# Mutating a nanobody against a VRR-NUC domain

The target was a VRR-NUC domain-containing protein from Bacteroidota, and the sequence used may represent just one domain of it. The binding site combined helical surfaces rich in charged residues with a short strand and neighboring loops. The binder was a nanobody of 126 residues.

Target sequence: MKSLEGKLQTECFKWFRYAYPKYKKLFYAIPNGGSRNKIEAKNLKLQGVVPGVSDTCLAVPRNGYHGLYIEFKYGKNDLSDDQEEFLDEVKKQGYATAVVWTFDEFEKVITEYLK

Starting nanobody: EVQLLESGGGLVQAGDSLRLSCAASGRTRSLQGAGWFRQAPGKEREFVAAISLIFGSTYYADSVKGRFTISRDNAKNTVYLQMNSLKPEDTAIYYCAASKISSLEELVGESAYLYWGQGTQVTVSS

Backbone model:
């Protein structure tokens, strides 16, 4: 059963692909965890998985930004310390970042970014 | 968890300029919008200006357009209100506020804001 964050992310991707088909391959998910056992988690870390990396990236430069990272949240959930640190780091590197709790927030962020 | 501190208020004469600052501290990283509101004596608090902290886009109340400029310095977690050509009717307590919302149309309303500063007095004499 998908999480509520996962359902939100799925809806947002469906809309994005409909609204911006030419960027379909440039908006992608970053699966950065969810290991099923400790051995696999250690191997993923050795292979370069970083805690806190945002759920998605839009690899399209706009308005002086190199791209846009988006973190999805649901309900009262907020950023973890690792997620906050990652967002700070990519902001220093010239990326835009956003946190969205609803589809409407996602739509507004994407529409503004891609103007 | 987030504290907002306004500064820069004071007593000035009509036609003068002032710059207000709003410094944010604490867990500020999910803040995506900011605004300024003001409350004159005996009046309800009213919207002045808003900014998207993501994109830097801005929106102003009609009464201040062309005279006031909202801006940000993300490195300092600080938002500014540059107030030029001040008038006696600009006399008020000015409040900064911060939100997780970045949509300018929603940031006009007080309900969009989770955090509020204590206010700083601006008094404009003729």
């Amino acid at each position: 059963m998908k999480s509520l964050e996962g359902k939100l992310q799925t809806e947002c991707f469906k809309w994005f692909r409909y609204a911006y088909p030419k960027y379909k391959k440039l908006f992608y998910a970053i699966p950065n965890g969810g290991s099923r056992n400790k051995i696999e988690a250690k191997n993923l870390k050795l292979q370069g998985v970083v805690p806190g990396v945002s759920d998605t990236c839009l690899a399209v430069p706009r308005n002086g930004y190199h791209g846009l990272y988006i973190e999805f949240k649901y309900g009262k959930n907020d950023l973890s310390d690792d997620q906050e640190e990652f967002l700070d780091e990519v902001k220093k590197q010239g990326y835009a970042t956003a946190v969205v709790w609803t589809f409407d927030e996602f739509e507004k962020v994407i529409t503004e970014y891609l103007k | 968890e987030v504290q907002l501190l306004e500064s820069g208020g004071g007593l000035v004469q009509a036609g003068d300029s002032l710059r207000l600052s709003c410094a944010a501290s604490g867990r500020t990283r999910s803040l995506q919008g900011a605004g300024w509101f003001r409350q004159a004596p005996g009046k309800e608090r009213e919207f002045v200006a808003a900014i998207s902290l993501i994109f830097g886009s801005t929106y102003y109340a009609d009464s201040v357009k062309g005279r006031f400029t909202i801006s940000r310095d993300n490195a300092k977690n600080t938002v500014y209100l540059q107030m030029n050509s001040l008038k006696p009717e600009d006399t008020a307590i000015y409040y900064c506020a911060a939100s997780k919302i970045s949509s300018l149309e929603e940031l006009v309303g007080e309900s969009a804001y989770l955090y509020w500063g204590q206010g700083t007095q601006v008094t404009v004499s003729s």

Residues are numbered sequentially along each chain, without an antibody numbering scheme. All structures and binding outcomes were predicted from modeled interfaces, and none was measured.

In the starting model, Arg27 and Arg29 of the nanobody's CDR1 loop faced an acidic patch formed by target Asp81, Glu84 and Asp88, while Gln32 met the target strand at Val99. In CDR2, Ile54 lay against target Ala98, and Phe55 against target Val109, Glu112 and Tyr113. In CDR3, Lys100 paired with target Asp78, and Glu105 and Glu106 with target Lys108. Each step mutated the best design so far, called the working design, and was compared with it. Mutated residues always belong to the nanobody.

Step 1. With Arg27 to His, Phe55 to Val and Lys100 to Arg, predicted binding moved sharply downward. Arg27 had formed salt bridges with target Asp81 and Glu84, Phe55 had covered target Val109 and Tyr113, and Lys100 had paired with target Asp78 beside Trp101. The variant could not be placed reliably on the target. Histidine is usually uncharged and valine is much smaller than phenylalanine, but this step could not apportion the loss. The starting sequence remained the working design.

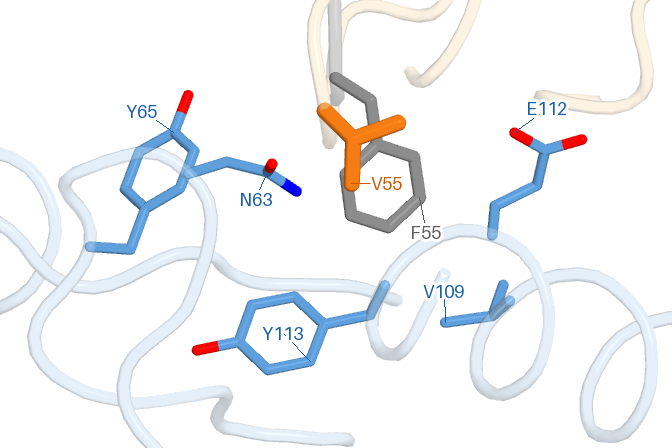
Phe55 to Val is shown near target Tyr65, Val109, Glu112 and Tyr113, with the old side chain gray, the new one orange and target residues blue. In every panel, a dashed line is a polar contact in that particular model; some don't hold up in repeat predictions, and the text doesn't count them.

Step 2. Introduced alone, Gln32 to Phe was a large setback for predicted binding. The glutamine had rested against target Val99 and hydrogen-bonded to its backbone. A phenyl ring cannot make that bond and needs more room, either of which could explain why the variant had no dependable binding position. It was discarded.

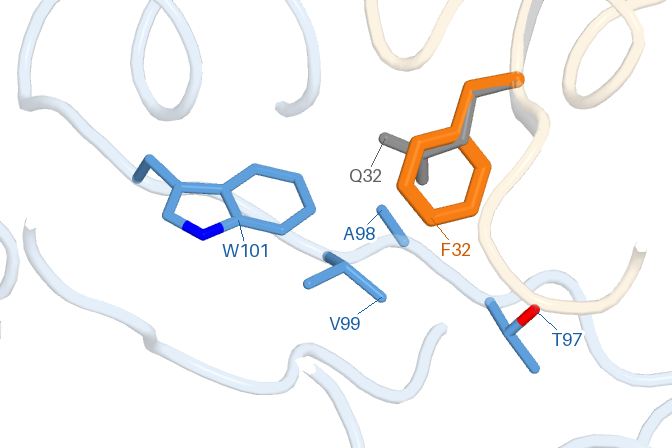
Gln32 to Phe is shown near target Ala98, Val99 and Trp101, with the variant laid onto the earlier design's pose.

Step 3. For the Ser102 to Phe variant, predicted affinity improved. This CDR3 serine had only grazed target Val109, whereas the ring lay against Glu105, Lys108 and Val109 of the target helix. It probably buried nonpolar surface that serine had left open, including the hydrocarbon portions of the charged side chains. In CDR1, Arg27 gained packing against target Glu84, and Arg29 lost its salt bridge to that residue. The variant became the working design.

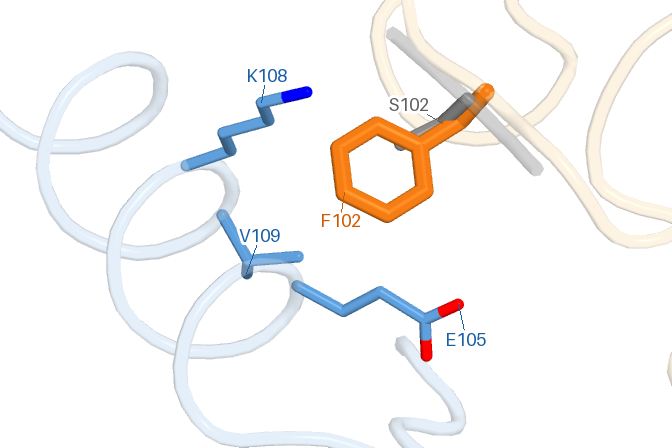
Ser102 to Phe is shown with target Glu105, Lys108 and Val109.

Step 4. In the model, binding after Arg27 to Thr fell far below that of the working design. The arginine had bridged to target Asp81 and Glu84 and hydrogen-bonded to the backbone of target Leu79. No trustworthy complex emerged with threonine, which presumably lacked the reach and charge to engage this acidic patch. Arg27 was retained.

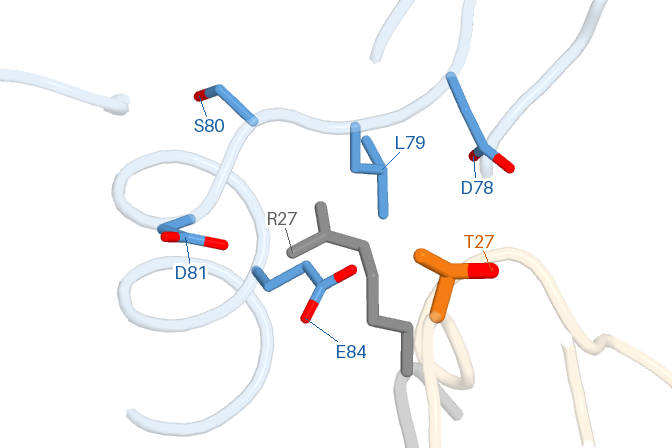
Arg27 to Thr is shown with target Leu79, Asp81 and Glu84.

Step 5. Together, Arg27 to Asn, Phe102 to Gly and Ser103 to Ala dealt a severe setback to predicted binding. The mutations removed the positive charge facing target Asp81 and Glu84, the ring against target Val109, and a serine that only brushed target Lys108. The variant's placement was uncertain. The first two changes were the likelier causes, although neither was isolated here, and the set was dropped.

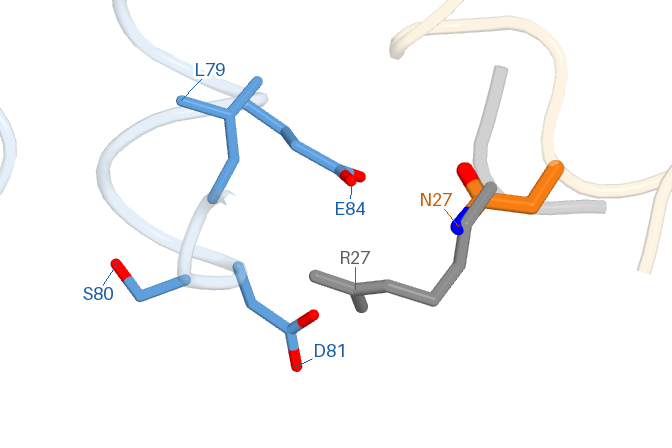
Arg27 to Asn is shown with target Leu79, Ser80, Asp81 and Glu84.

Step 6. For the Phe55 to Leu variant, computed affinity declined steeply. Phenylalanine had spread across target Val109, Glu112 and Tyr113, and with leucine the model found no convincing arrangement of the complex. Because leucine is also hydrophobic, the result suggested that this surface needed the size or flat shape of the ring. Phe55 was kept.

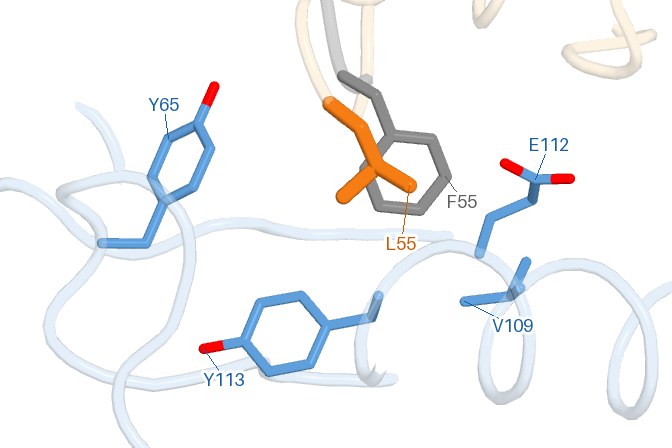
Phe55 to Leu is shown with target Tyr65, Val109, Glu112 and Tyr113.

Step 7. After Ser103 to Tyr, modeled binding moved neither clearly up nor down. Tyrosine settled against target Lys108, which serine had scarcely reached. Resting on a flexible lysine may have offered less than covering a nonpolar residue, as neighboring Phe102 did. The working design was unchanged.

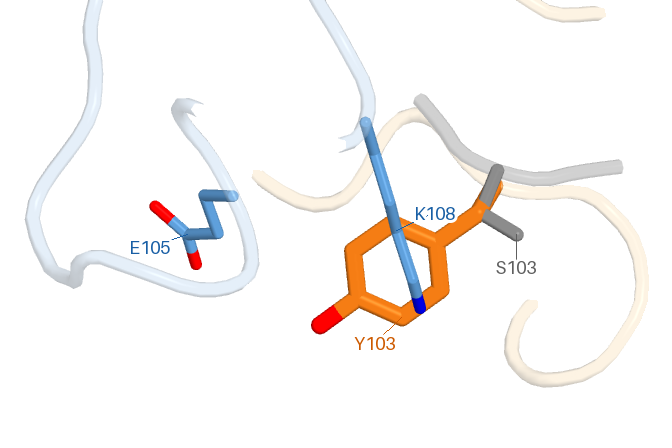
Ser103 to Tyr is shown with target Glu105 and Lys108.

Step 8. Introduced into the working design, Arg27 to Lys was roughly neutral for predicted binding. Lysine preserved the salt bridge to target Asp81 and the packing against Glu84, but gave up the Glu84 salt bridge and the hydrogen bond to the Leu79 backbone. Set beside the threonine result, this implied that a long, positive side chain reaching Asp81 mattered more than arginine's additional bonds. With no gain from the exchange, Arg27 stayed.

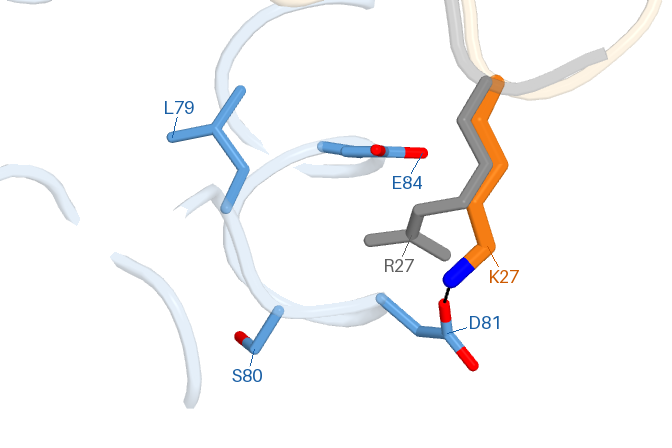
Arg27 to Lys is shown with target Leu79, Asp81 and Glu84.

Step 9. For the Phe55 to Val variant, predicted affinity dropped greatly. As with leucine, no reliable pose was obtained. The short, branched side chain probably could not span target Val109, Glu112 and Tyr113 as the ring had. This mutation, also part of step 1, was thus damaging on its own in the model, and it was rejected.

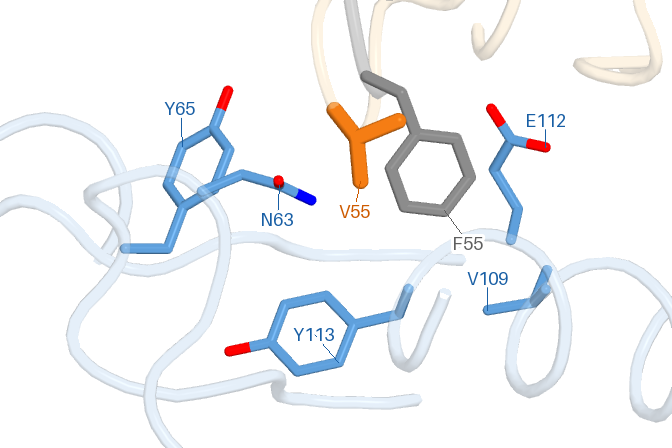
Phe55 to Val is shown with target Tyr65, Val109, Glu112 and Tyr113.

Step 10. According to the model, binding after Arg29 to Glu moved upward. The arginine had formed a salt bridge with target Asp88. Glutamate instead paired with target Lys91, extended its packing to Leu87, and sat close to the like charges of Glu84 and Asp88. The backbones of nanobody residues 28 and 29 now hydrogen-bonded to target Glu84, while Arg27 lost its salt bridge and packing there. Better seating of the loop may have outweighed the repulsion, a result that the patch's overall charge would not have suggested. Glu29 was carried forward.

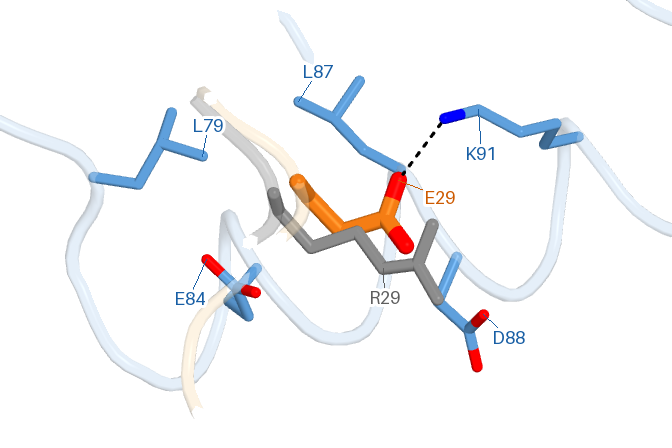
Arg29 to Glu is shown with target Glu84, Leu87, Asp88 and Lys91.

Step 11. In combination, Thr28 to His, Glu29 to Tyr and Ser30 to Val were a setback for predicted binding. The backbone hydrogen bonds from positions 28 and 29 to target Glu84 disappeared, as did the Lys91 salt bridge. His28 made only faint contacts, and Tyr29 merely brushed target Asp78. Val30 lay against target Leu79, Val99 and Trp101 but lacked serine's hydrogen bond to Asp78. The loop appeared to have shifted off the helix, though no single mutation could be blamed. None was kept.

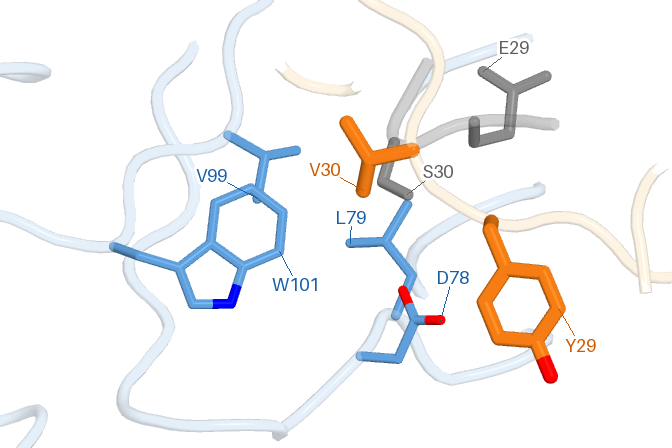
Glu29 to Tyr and Ser30 to Val are shown near target Asp78, Leu79, Val99 and Trp101, with the old binder laid onto the new pose.

Step 12. For the variant combining Glu29 to Ser, Gln32 to Glu and Ile54 to Glu, computed affinity declined sharply, and its position on the target was unresolved. Ser29 could not reproduce the salt bridge to target Lys91. Glu32 lacked the amide that could donate a hydrogen bond to the target Val99 backbone, and Glu54 put a charge where isoleucine had met target Ala98. Placing carboxylates against this nonpolar strand was plausibly costly, but the effects were not separated. The variant was set aside.

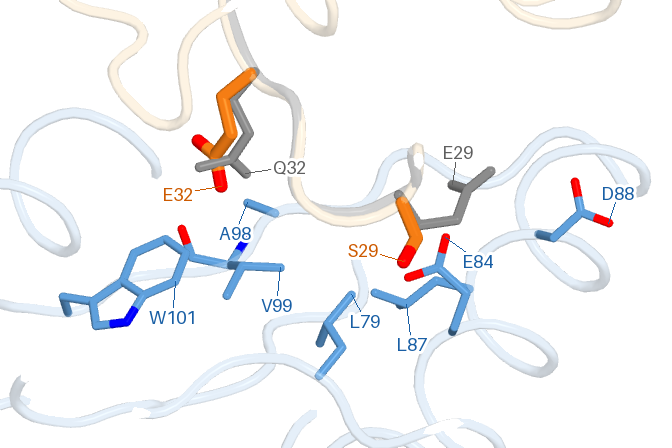
Glu29 to Ser and Gln32 to Glu are shown near target Glu84, Leu87, Asp88 and Val99, with the variant laid onto the earlier design's pose.

Step 13. With Gln32 to Trp, modeled binding moved far downward, and no credible complex was found. Tryptophan can donate a hydrogen bond, but its bulky, rigid rings probably could not reproduce glutamine's approach to the backbone of target Val99. Gln32 was retained.

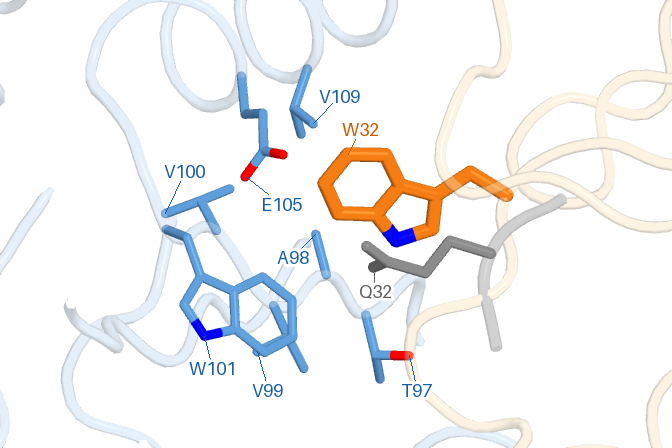
Gln32 to Trp is shown with target Ala98, Val99, Trp101 and Val109.

Step 14. Introduced in CDR1, Ala34 to Ser was essentially neutral for predicted binding. Neither residue made sustained contact with the target, so the added hydroxyl apparently had little bearing on the interface. The working design kept alanine.

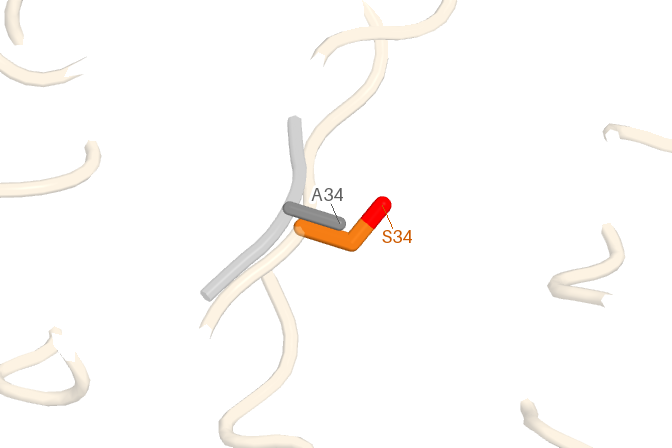
Ala34 to Ser is shown, with no target residue close enough to be drawn.

Step 15. For the variant carrying Glu29 to Ala, Ser52 to Asn and Ile101 to Ser, predicted affinity improved. Alanine gave up the salt bridge to target Lys91 but removed the like charge beside Glu84 and Asp88. It still nestled against Glu84 and Leu87, and its backbone hydrogen-bonded to Glu84 and Lys91. Elsewhere, Arg27 regained packing against target Glu84, the Ile54 backbone bonded to target Tyr65, and Ser30 lost its bond to target Asp78. Positions 52 and 101 had no lasting target contact before or after. Relief of repulsion was a plausible explanation, but indirect effects from those two could not be excluded. All three mutations entered the working design.

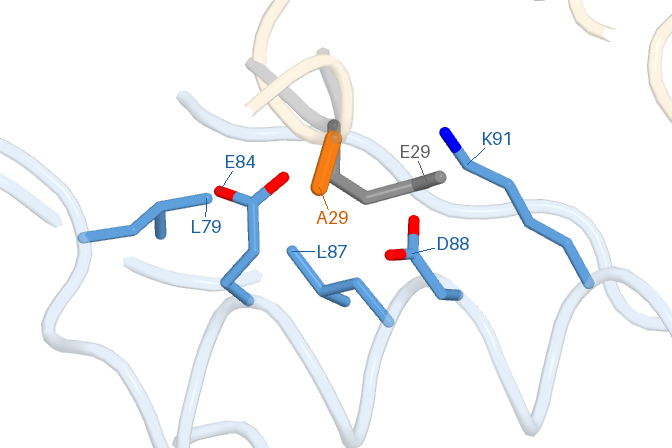
Glu29 to Ala is shown with target Glu84, Leu87, Asp88 and Lys91.

Step 16. After Arg27 to Ala, Ser30 to Thr and Ile54 to Leu, computed binding moved downward. Ala27 only skimmed target Glu84, forfeiting the Asp81 salt bridge and the bond to the Leu79 backbone, and Ala29 lost its bond to target Lys91. Thr30 added contact with target Val99 and Trp101, while Leu54 kept isoleucine's contacts with target Tyr65 and Ala98. Loss of the arginine was the likeliest cause, although this combination fared less badly than threonine alone had at position 27. It was not adopted.

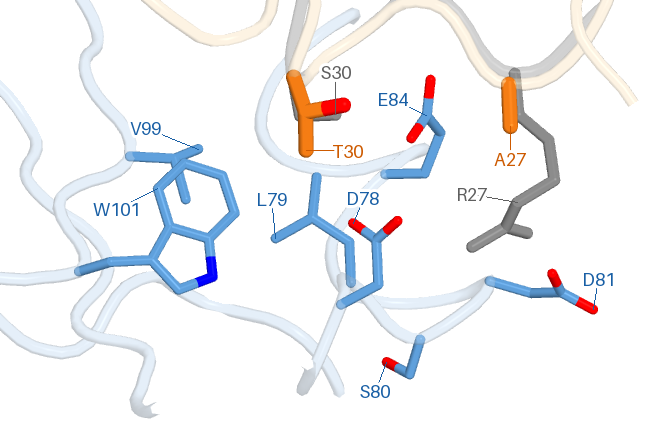
Ser30 to Thr and Arg27 to Ala are shown with target Leu79, Asp81, Glu84, Val99 and Trp101.

Step 17. Introduced by itself, Gln32 to Asn was a major setback for predicted binding. Asparagine has the same amide on a shorter side chain, yet it made only slight contact with target Val99 and no hydrogen bond to its backbone. Ser30 gained contact with Val99, and Ala29 lost its bond to target Lys91. Taken with the aromatic substitutions, this suggested that the position required both glutamine's chemistry and its reach. Gln32 stayed.

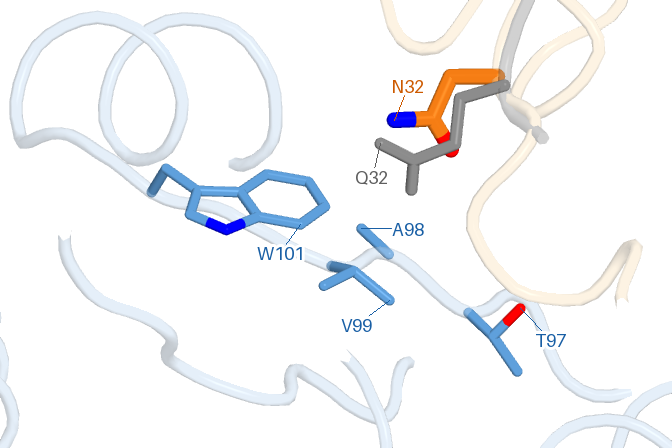
Gln32 to Asn is shown with target Thr97, Ala98, Val99 and Trp101.

The best design overall came from step 15. It differed from the start by Arg29 to Ala, Ser52 to Asn, Ile101 to Ser and Ser102 to Phe. Its interface was modeled with confidence, and its predicted binding was far better than that of the starting nanobody.

Final nanobody: EVQLLESGGGLVQAGDSLRLSCAASGRTASLQGAGWFRQAPGKEREFVAAINLIFGSTYYADSVKGRFTISRDNAKNTVYLQMNSLKPEDTAIYYCAASKSFSLEELVGESAYLYWGQGTQVTVSS

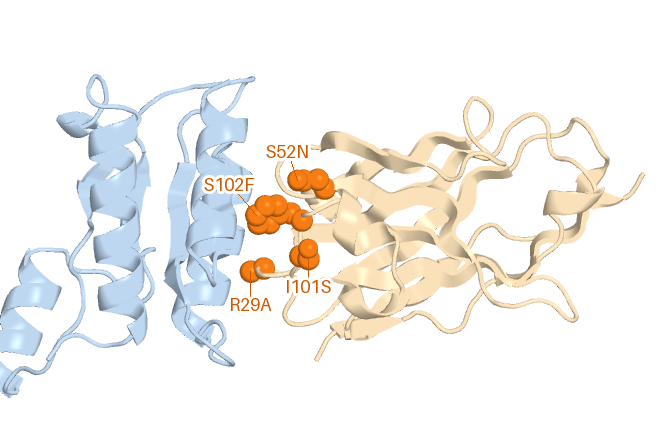
The final complex is shown with the target pale blue, the nanobody pale orange and the side chains that differ from the start as orange spheres.

The predictions favored a binder that offered a long, positive side chain at position 27 toward target Asp81, glutamine at 32 for the backbone of target Val99, and phenylalanine at 55 and 102 against the helix bearing target Val109. They also favored a CDR1 backbone seated against target Glu84. Alanine at 29 suited that arrangement in the best design, though it was never tested alone. Supporting contacts joined nanobody Ile54 to target Ala98 and Tyr65, framework Arg72 to target Tyr65, and nanobody Lys100 to target Asp78 and Trp101.

The changes to avoid, by these predictions, were a short, uncharged residue at 27, an aromatic or shortened side chain at 32, and a smaller aliphatic residue at 55. Extra bulk at 103 brought no clear benefit, and arginine was not the preferred residue at 29 despite the acidic surface nearby.